Target, a bacterial diguanylate cyclase (possibly one domain of it): MSKHQELLQELLYFSQSARTVDALMEQIVERLHATMTRYNWVGFYLIDKSTRDVLLLGPHVGSFEPLERVPLDQGLCGAAASLETTVLVNNVAEDPRYLAGSEMVKSEIVVPVLVKRLVYGEIDINSYFANTFTGEDQELIEGCARLVGAYLENTPDHKPGK

Starting design, a 92-residue minibinder: MDIADRFKARVLSRLSEVPGVDREAVEEAAEEVAEEIRERGRVSRATKRKLRRAIVEPVVDAGPDDETLRKLDRLLRFVKGAFRSVDEELAR

Predicted structure:
């Protein structure tokens, strides 16, 4: 199995015993960042359930200070939430949807987390290198998003922080 | 040493751990942080980002191997902690 397939299998096994969705998300971001040296920042953004017009920063790992709130009509995160599908940009300098402000990021992938066909949030991964995210990377990260979605669908009355 | 000088010294002391760091570029960006501390009693997000970019860009441009990228990640996490310490100290 590839490194990507092995990591996804590891996270699948972890998801079966994770006590909260937050614990699952924390393991996902840590393991993705630690395993893939070019996944330089990895984080979840979660839809604010009360307004549904903003993404709030969730579990994350990496070396810079991310935005705490991202409006749903802005950036690659907004695009992924609105389109309800993966947004992959292999060179952010060439994509007009990318919000200027971080000059160290060269590529980004954003994958929505769907729960019963609604956007719950998304995984956002940033890289200092152009062209970091291949088909294997996309499959891995989409797999991680599905683990979170499945966890939430199978865990009634799940609450943040537990 | 004052808060500004301590921050610079902490960051510069760790640069040799990462191949490809441009010490002069990092020293210049760290001095900009120190000046902001002295003049304004805080460090803006833009100034923090400029220091991180000064560290990252030369290393990335040199075509680093995985071990160098792990060292870079450790340095950047250290710098994040150094900024947090400064922010906490200035808030007192």
């Amino acid at each position: 199995m590839s490194k990507h397939q092995e990591l996804l299998q590891e996270l699948l096994y972890f998801s079966q015993s994770a006590r909260t969705v937050d614990a699952l998300m924390e393991q996902i971001v840590e393991r993705l960042h630690a395993t893939m040296t070019r996944y330089n920042w990895v984080g979840f953004y979660l839809i604010d359930k009360s307004t549904r017009d903003v993404l709030l920063l969730g579990p994350h790992v990496g070396s810079f200070e991310p935005l705490e709130r991202v409006p749903l009509d802005q950036g690659l995160c907004g695009a992924a939430a609105s389109l309800e599908t993966t947004v992959l940009v292999n060179n952010v300098a060439e994509d007009p949807r990318y919000l200027a402000g971080s000059e160290m990021v060269k590529s980004e992938i954003v994958v929505p987390v769907l729960v019963k066909r609604l956007v719950y949030g998304e995984i956002d991964i940033n890289s200092y290198f152009a062209n970091t995210f291949t088909g294997e990377d996309q499959e891995l990260i989409e797999g991680c998003a599905r683990l979170v979605g499945a966890y939430l669908e199978n865990t009634p009355d799940h609450k943040p922080g537990k | 040493m004052d808060i500004a000088d301590r921050f610079k010294a902490r960051v510069l002391s760790r640069l040799s751990e990462v191949p490809g760091v441009d010490r002069e570029a990092v020293e210049e960006a760290a001095e900009e942080v120190a000046e902001e501390i002295r003049e304004r009693g805080r460090v803006s997000r833009a100034t923090k980002r400029k220091l991180r970019r000064a560290i990252v860009e030369p290393v990335v441009d040199a075509g680093p191997d995985d071990e160098t990228l792990r060292k870079l990640d450790r340095l950047l996490r250290f710098v994040k902690g150094a900024f947090r310490s400064v922010d906490e100290e200035l808030a007192r």

The site on the target comprised helix residue H33, strand residues V61, G62 and K106, and loop residues T37, R38, S63 to L67, G101 to M104, Y128 and F129. The binder faced it with its third and fourth helices and the loop between them. All structures and binding outcomes described here came from computational prediction, not from measurement.

The first step, L69K, replaced a leucine in binder helix 4 that lay against target T37 and F129. Predicted affinity decreased sharply. The lysine still reached both residues but brought a positive charge near target R38, and binder V60 lost contact with target Y128. Charge repulsion and a poorer match to the aromatic ring probably both contributed.

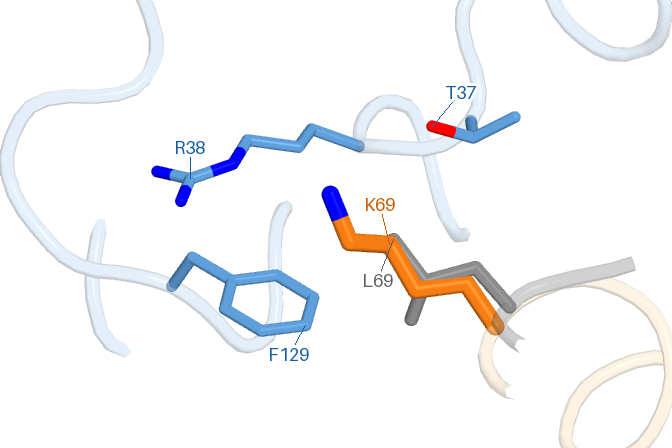
L69K beside target T37, R38 and F129, with the old side chain in gray, the new one in orange and target residues in blue. These views use one predicted model apiece and draw its polar contacts as dashes; the description keeps to bonds found in a majority of the models.

Step 2 combined R45W+R49T+L69H. In helix 3, R45 had formed a salt bridge and a backbone hydrogen bond with target E65, and R49 had bonded to the backbone of target G101; L69 had touched target T37 and F129. The variant was predicted to bind far worse. It could not be placed reliably on the target, so its contacts offered no explanation and no single change could be blamed.

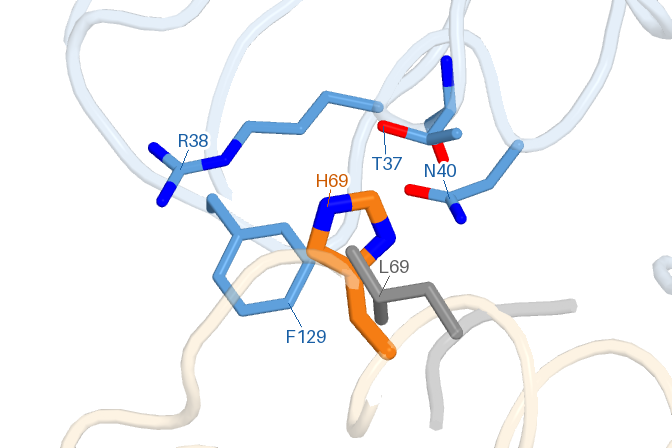
L69H with target T37, R38, N40 and F129.

Step 3, R45Q+R70K+L72M, altered the arginine paired with target E65, another resting on target T37, and a leucine with no stable target contact. The set was predicted to be harmless, and the starting design remained the current lead. Q45 only grazed E65, K70 stayed on T37, and M72 reached target Y128 as binder V60 lost it. Either the R45 salt bridge was dispensable or the other changes offset its loss.

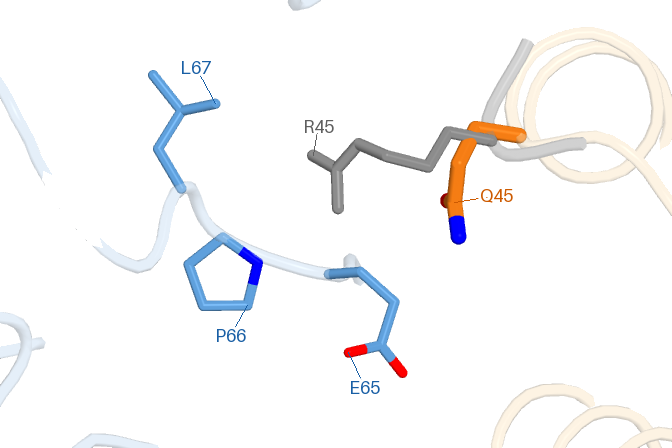
R45Q with target E65, P66 and L67.

In step 4, K48Y+R52I+L69I replaced a lysine salt-bridged to target E65, an arginine lying on target F64, and the leucine on target T37 and F129. These changes were expected to reduce affinity and were discarded. Y48 touched E65 without a charge to pair with it, I52 contacted target M104 instead, and I69 kept the leucine's partners. The lost salt bridge or isoleucine's different branching may have mattered, but the effects were not separated.

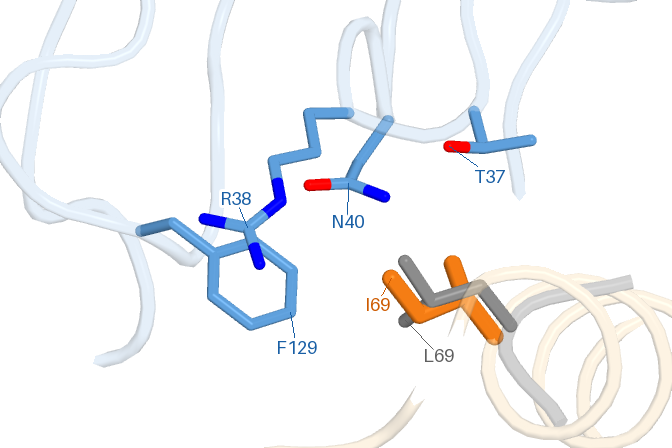
L69I with target T37, R38, N40 and F129.

Step 5 tested K80I, at a helix 4 lysine that only brushed target G62 and F64. Predicted affinity increased, and this variant became the current lead. The isoleucine settled against target S63, F64 and E65, while binder R77 gained contact with target G62. A compact hydrophobic side chain probably covered this stretch better than a flexible, charged one.

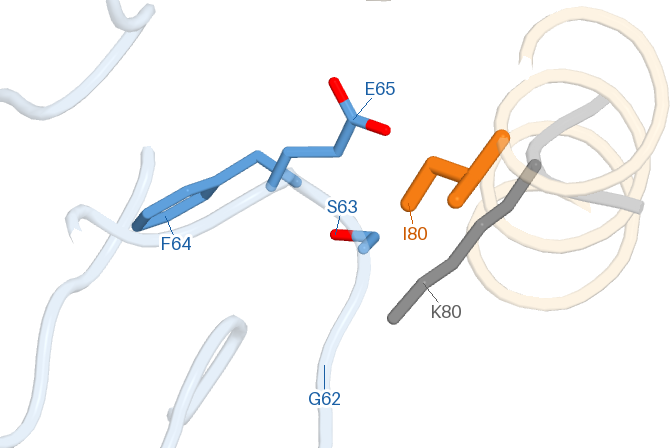
K80I with target G62, S63, F64 and E65.

Step 6 made the change R77I, one helical turn away, where the arginine lay over target G62. It was predicted to be very harmful. Isoleucine also touched G62, but binder I80 lost target E65, and new hydrogen bonds from binder R49 and D73 to target G101 and S63 did not compensate. Arginine's reach or charge may have helped seat the helix, although the contacts did not fully explain so large an effect.

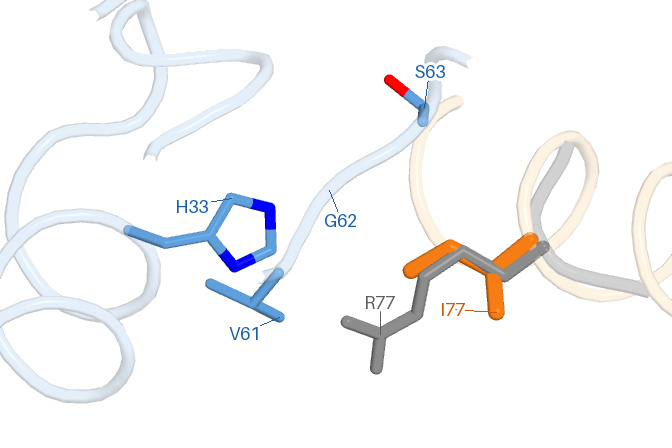
R77I with target H33, V61, G62 and S63.

Step 7 introduced R52Q+P64Q+D66P. In the current lead, R52 formed salt bridges with target E65 and E103, the loop residue P64 sat on target F129, and D66 hydrogen-bonded to target T37. The resulting design was predicted to bind worse. Q52 touched target M104 instead, Q64 had no lasting contact, and P66 scarcely reached T37. Each position had given up an interaction, and relocating a proline may also have disturbed the start of helix 4.

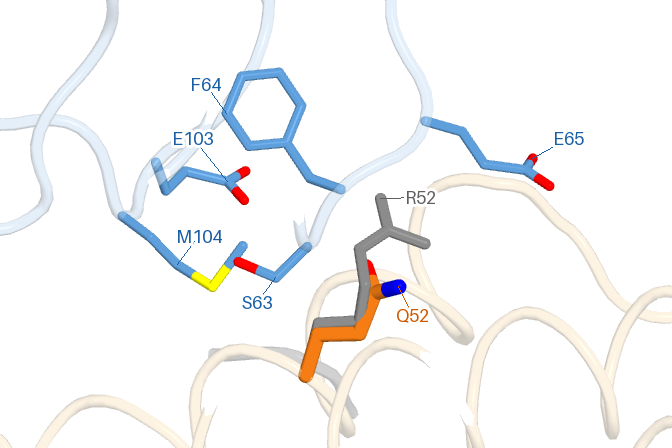
R52Q with target S63, F64, E65, E103 and M104.

Step 8, A82L, enlarged a helix 4 residue that had no regular contact with the target. Predicted affinity was essentially unchanged, and the change was not kept. The leucine also stayed clear of the target, so its added hydrophobic surface presumably had nothing there to cover.

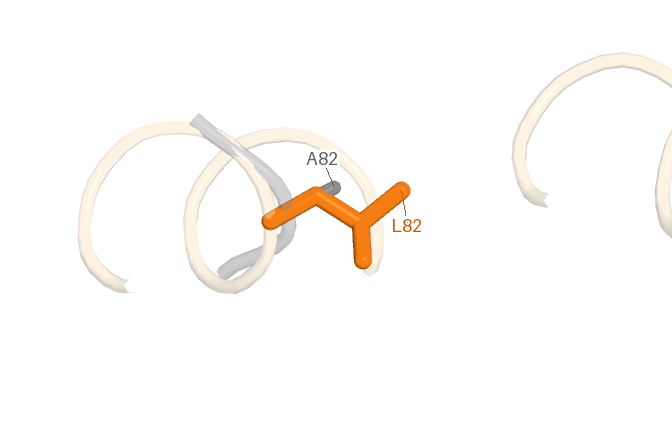
A82L, with no target residue close enough to be drawn.

In step 9, L76F exchanged a leucine nestled against target S63 and Y128 for an aromatic residue. This was expected to reduce affinity greatly. The ring touched S63 and target F64 but not Y128, while binder R77 lost target G62 and binder I80 lost target E65. Phenylalanine was probably too bulky here and displaced its neighbors on the helix.

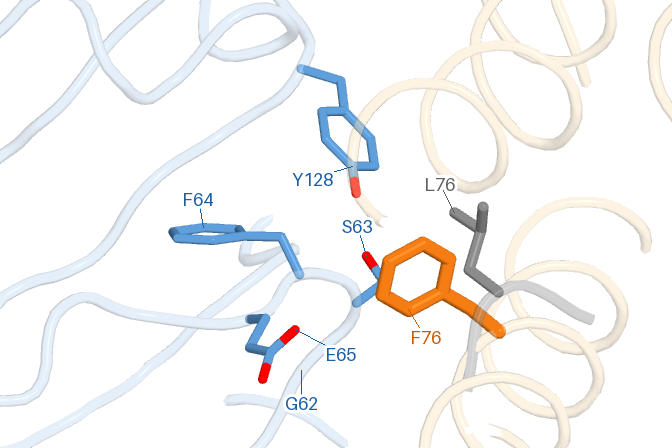
L76F with target G62, S63, F64, E65 and Y128.

Step 10 combined E39R+R49E+V56A. E39, in helix 2, had no stable target contact, R49 rested on target S102, and V56 lay against target M104 and Y128. Together the changes were predicted to be helpful, and all three entered the current lead. E49 added a hydrogen bond to S102, A56 only skimmed M104, and R39 remained off the interface. Elsewhere, binder R45 bonded to the backbone of target G101, binder D61 formed a salt bridge with target K106, and binder R77 reached target S63. Glutamate can accept a hydrogen bond from serine, and the smaller alanine may have let helix 3 settle differently, but no change was tested alone.

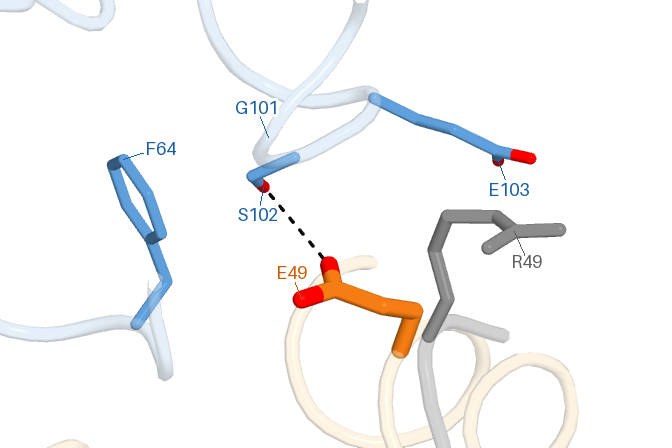
R49E with target F64, G101, S102 and E103.

Step 11, D73Y, replaced the helix 4 aspartate that hydrogen-bonded to target H33. A large decrease in predicted affinity followed. The tyrosine touched target H33, T37 and N40 and bonded to N40 and the T37 backbone, but the H33 bond disappeared and binder R77 lost target G62 and S63. The new contacts apparently could not make up for losing a short polar link and unseating a neighbor.

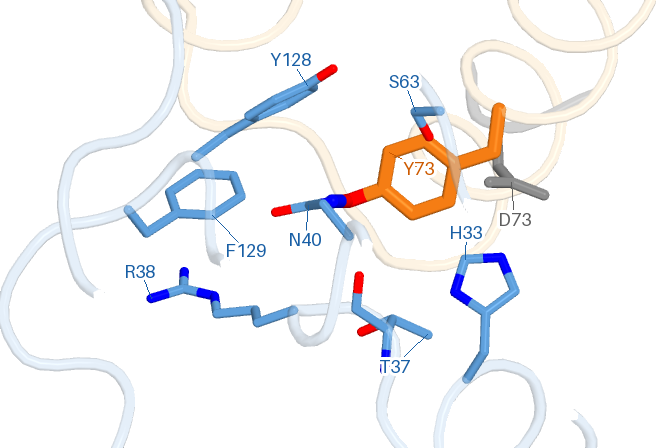
D73Y with target H33, T37, R38, N40, S63, Y128 and F129.

Step 12 tested R52L, at an arginine that by then only grazed target S63, F64 and E65. The variant was predicted to bind about as well as the current lead and was not adopted. Leucine made similarly marginal contact with target F64 and M104, and binder R84 lost its salt bridge to target E65. Position 52 appeared to contribute little in this background.

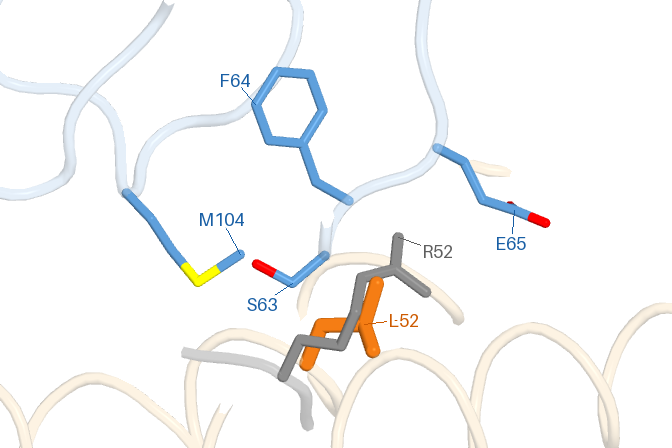
R52L with target S63, F64, E65 and M104.

Step 13, R92Q, removed the side-chain charge from the binder's last residue, which had no persistent target contact. No appreciable effect on affinity was expected, and the current lead stood. The glutamine likewise stayed off the target, which probably explained the neutral result.

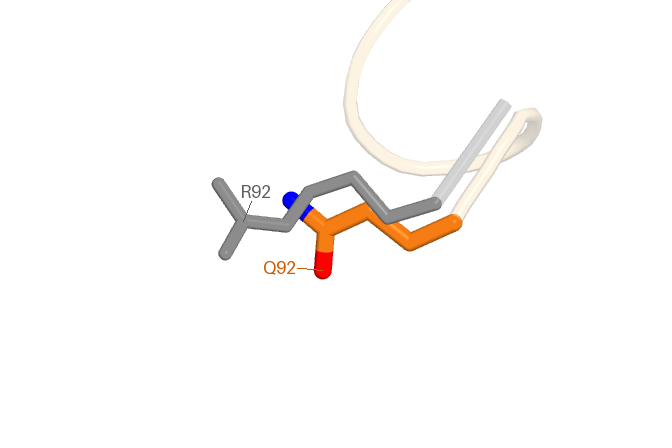
R92Q, with no target residue near enough to be drawn.

In step 14, V21I+R52L+R53V changed a loop valine away from the interface, the loosely engaged R52, and an arginine that formed a salt bridge with target E103 and touched target M104. Predicted affinity stayed about level, so the changes were set aside. I21 remained off the target, L52 brushed target F64 and E65, and V53 kept only M104. Binder R45 gained a bond to the backbone of target P66, while binder D61, R77 and R84 lost target K106, S63 and E65, respectively. This suggested that the salt bridges involved were not essential.

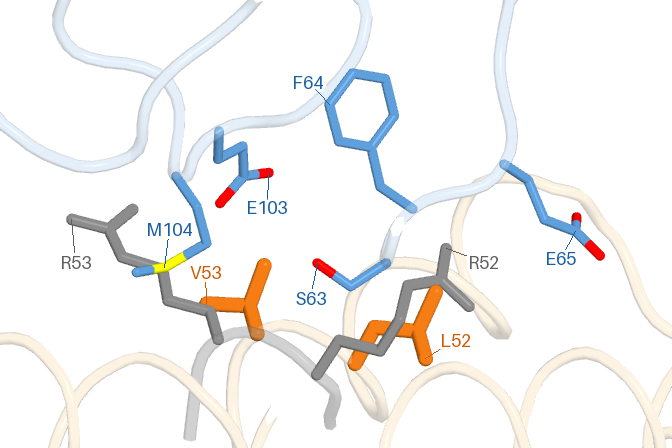
R53V and R52L with target S63, F64, E65, E103 and M104.

Step 15, E57K, reversed the charge of a helix 3 residue lacking any stable target contact. It was predicted to be harmless but no improvement, and was not retained. The lysine reached target M104, while binder D61 lost its salt bridge to target K106. The two effects may have been small or may have canceled.

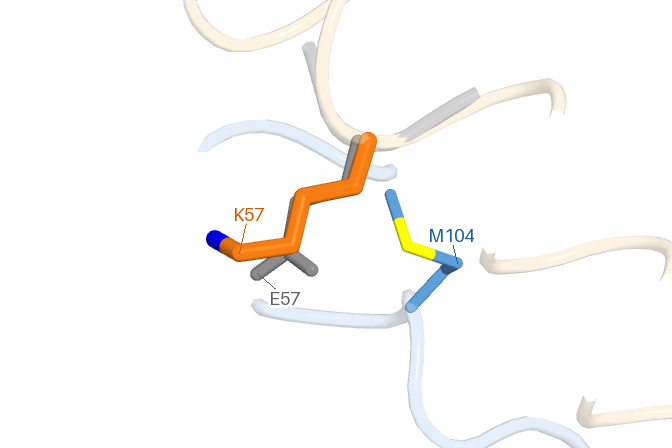
E57K with target M104.

The best design overall was that of step 10, carrying E39R+R49E+V56A+K80I. It was predicted to bind far better than the starting design, with a confidently modelled interface.

Final design: MDIADRFKARVLSRLSEVPGVDREAVEEAAEEVAEEIRRRGRVSRATKEKLRRAIAEPVVDAGPDDETLRKLDRLLRFVIGAFRSVDEELAR

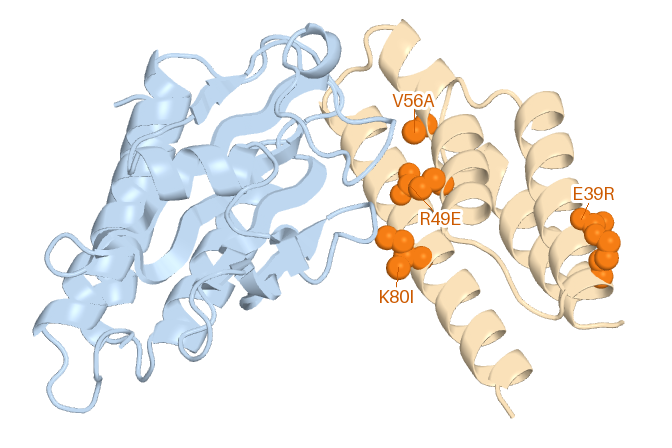
The final complex, with the target in pale blue, the binder in pale orange and side chains that differ from the start as orange spheres.

The predictions favored a binder whose fourth helix fitted closely along the target. They favored leucine at binder position 69 against target T37 and F129, a short polar aspartate at 73 bonded to target H33, and leucine at 76 on target S63. They also favored the long arginine at 77 over target G62 and S63, and hydrophobic isoleucine at 80 on target S63 to E65, the only change predicted to help on its own. Binder V60, P64 and D66 completed the contact with target Y128, F129 and T37, although none was tested singly. On helix 3, glutamate at 49, bonded to target S102, was favored as part of a set with A56 and R39.

The predictions disfavored a positive charge at binder position 69 near target R38, aromatic bulk at 73 or 76, and a short branched residue at 77. Salt bridges to target E65, E103 and K106 could be lost in some variants with little predicted cost, and the changes at 52, 57, 82 and 92 made alone brought no gain. Preserving the fit of helix 4 appeared to matter more than adding contacts.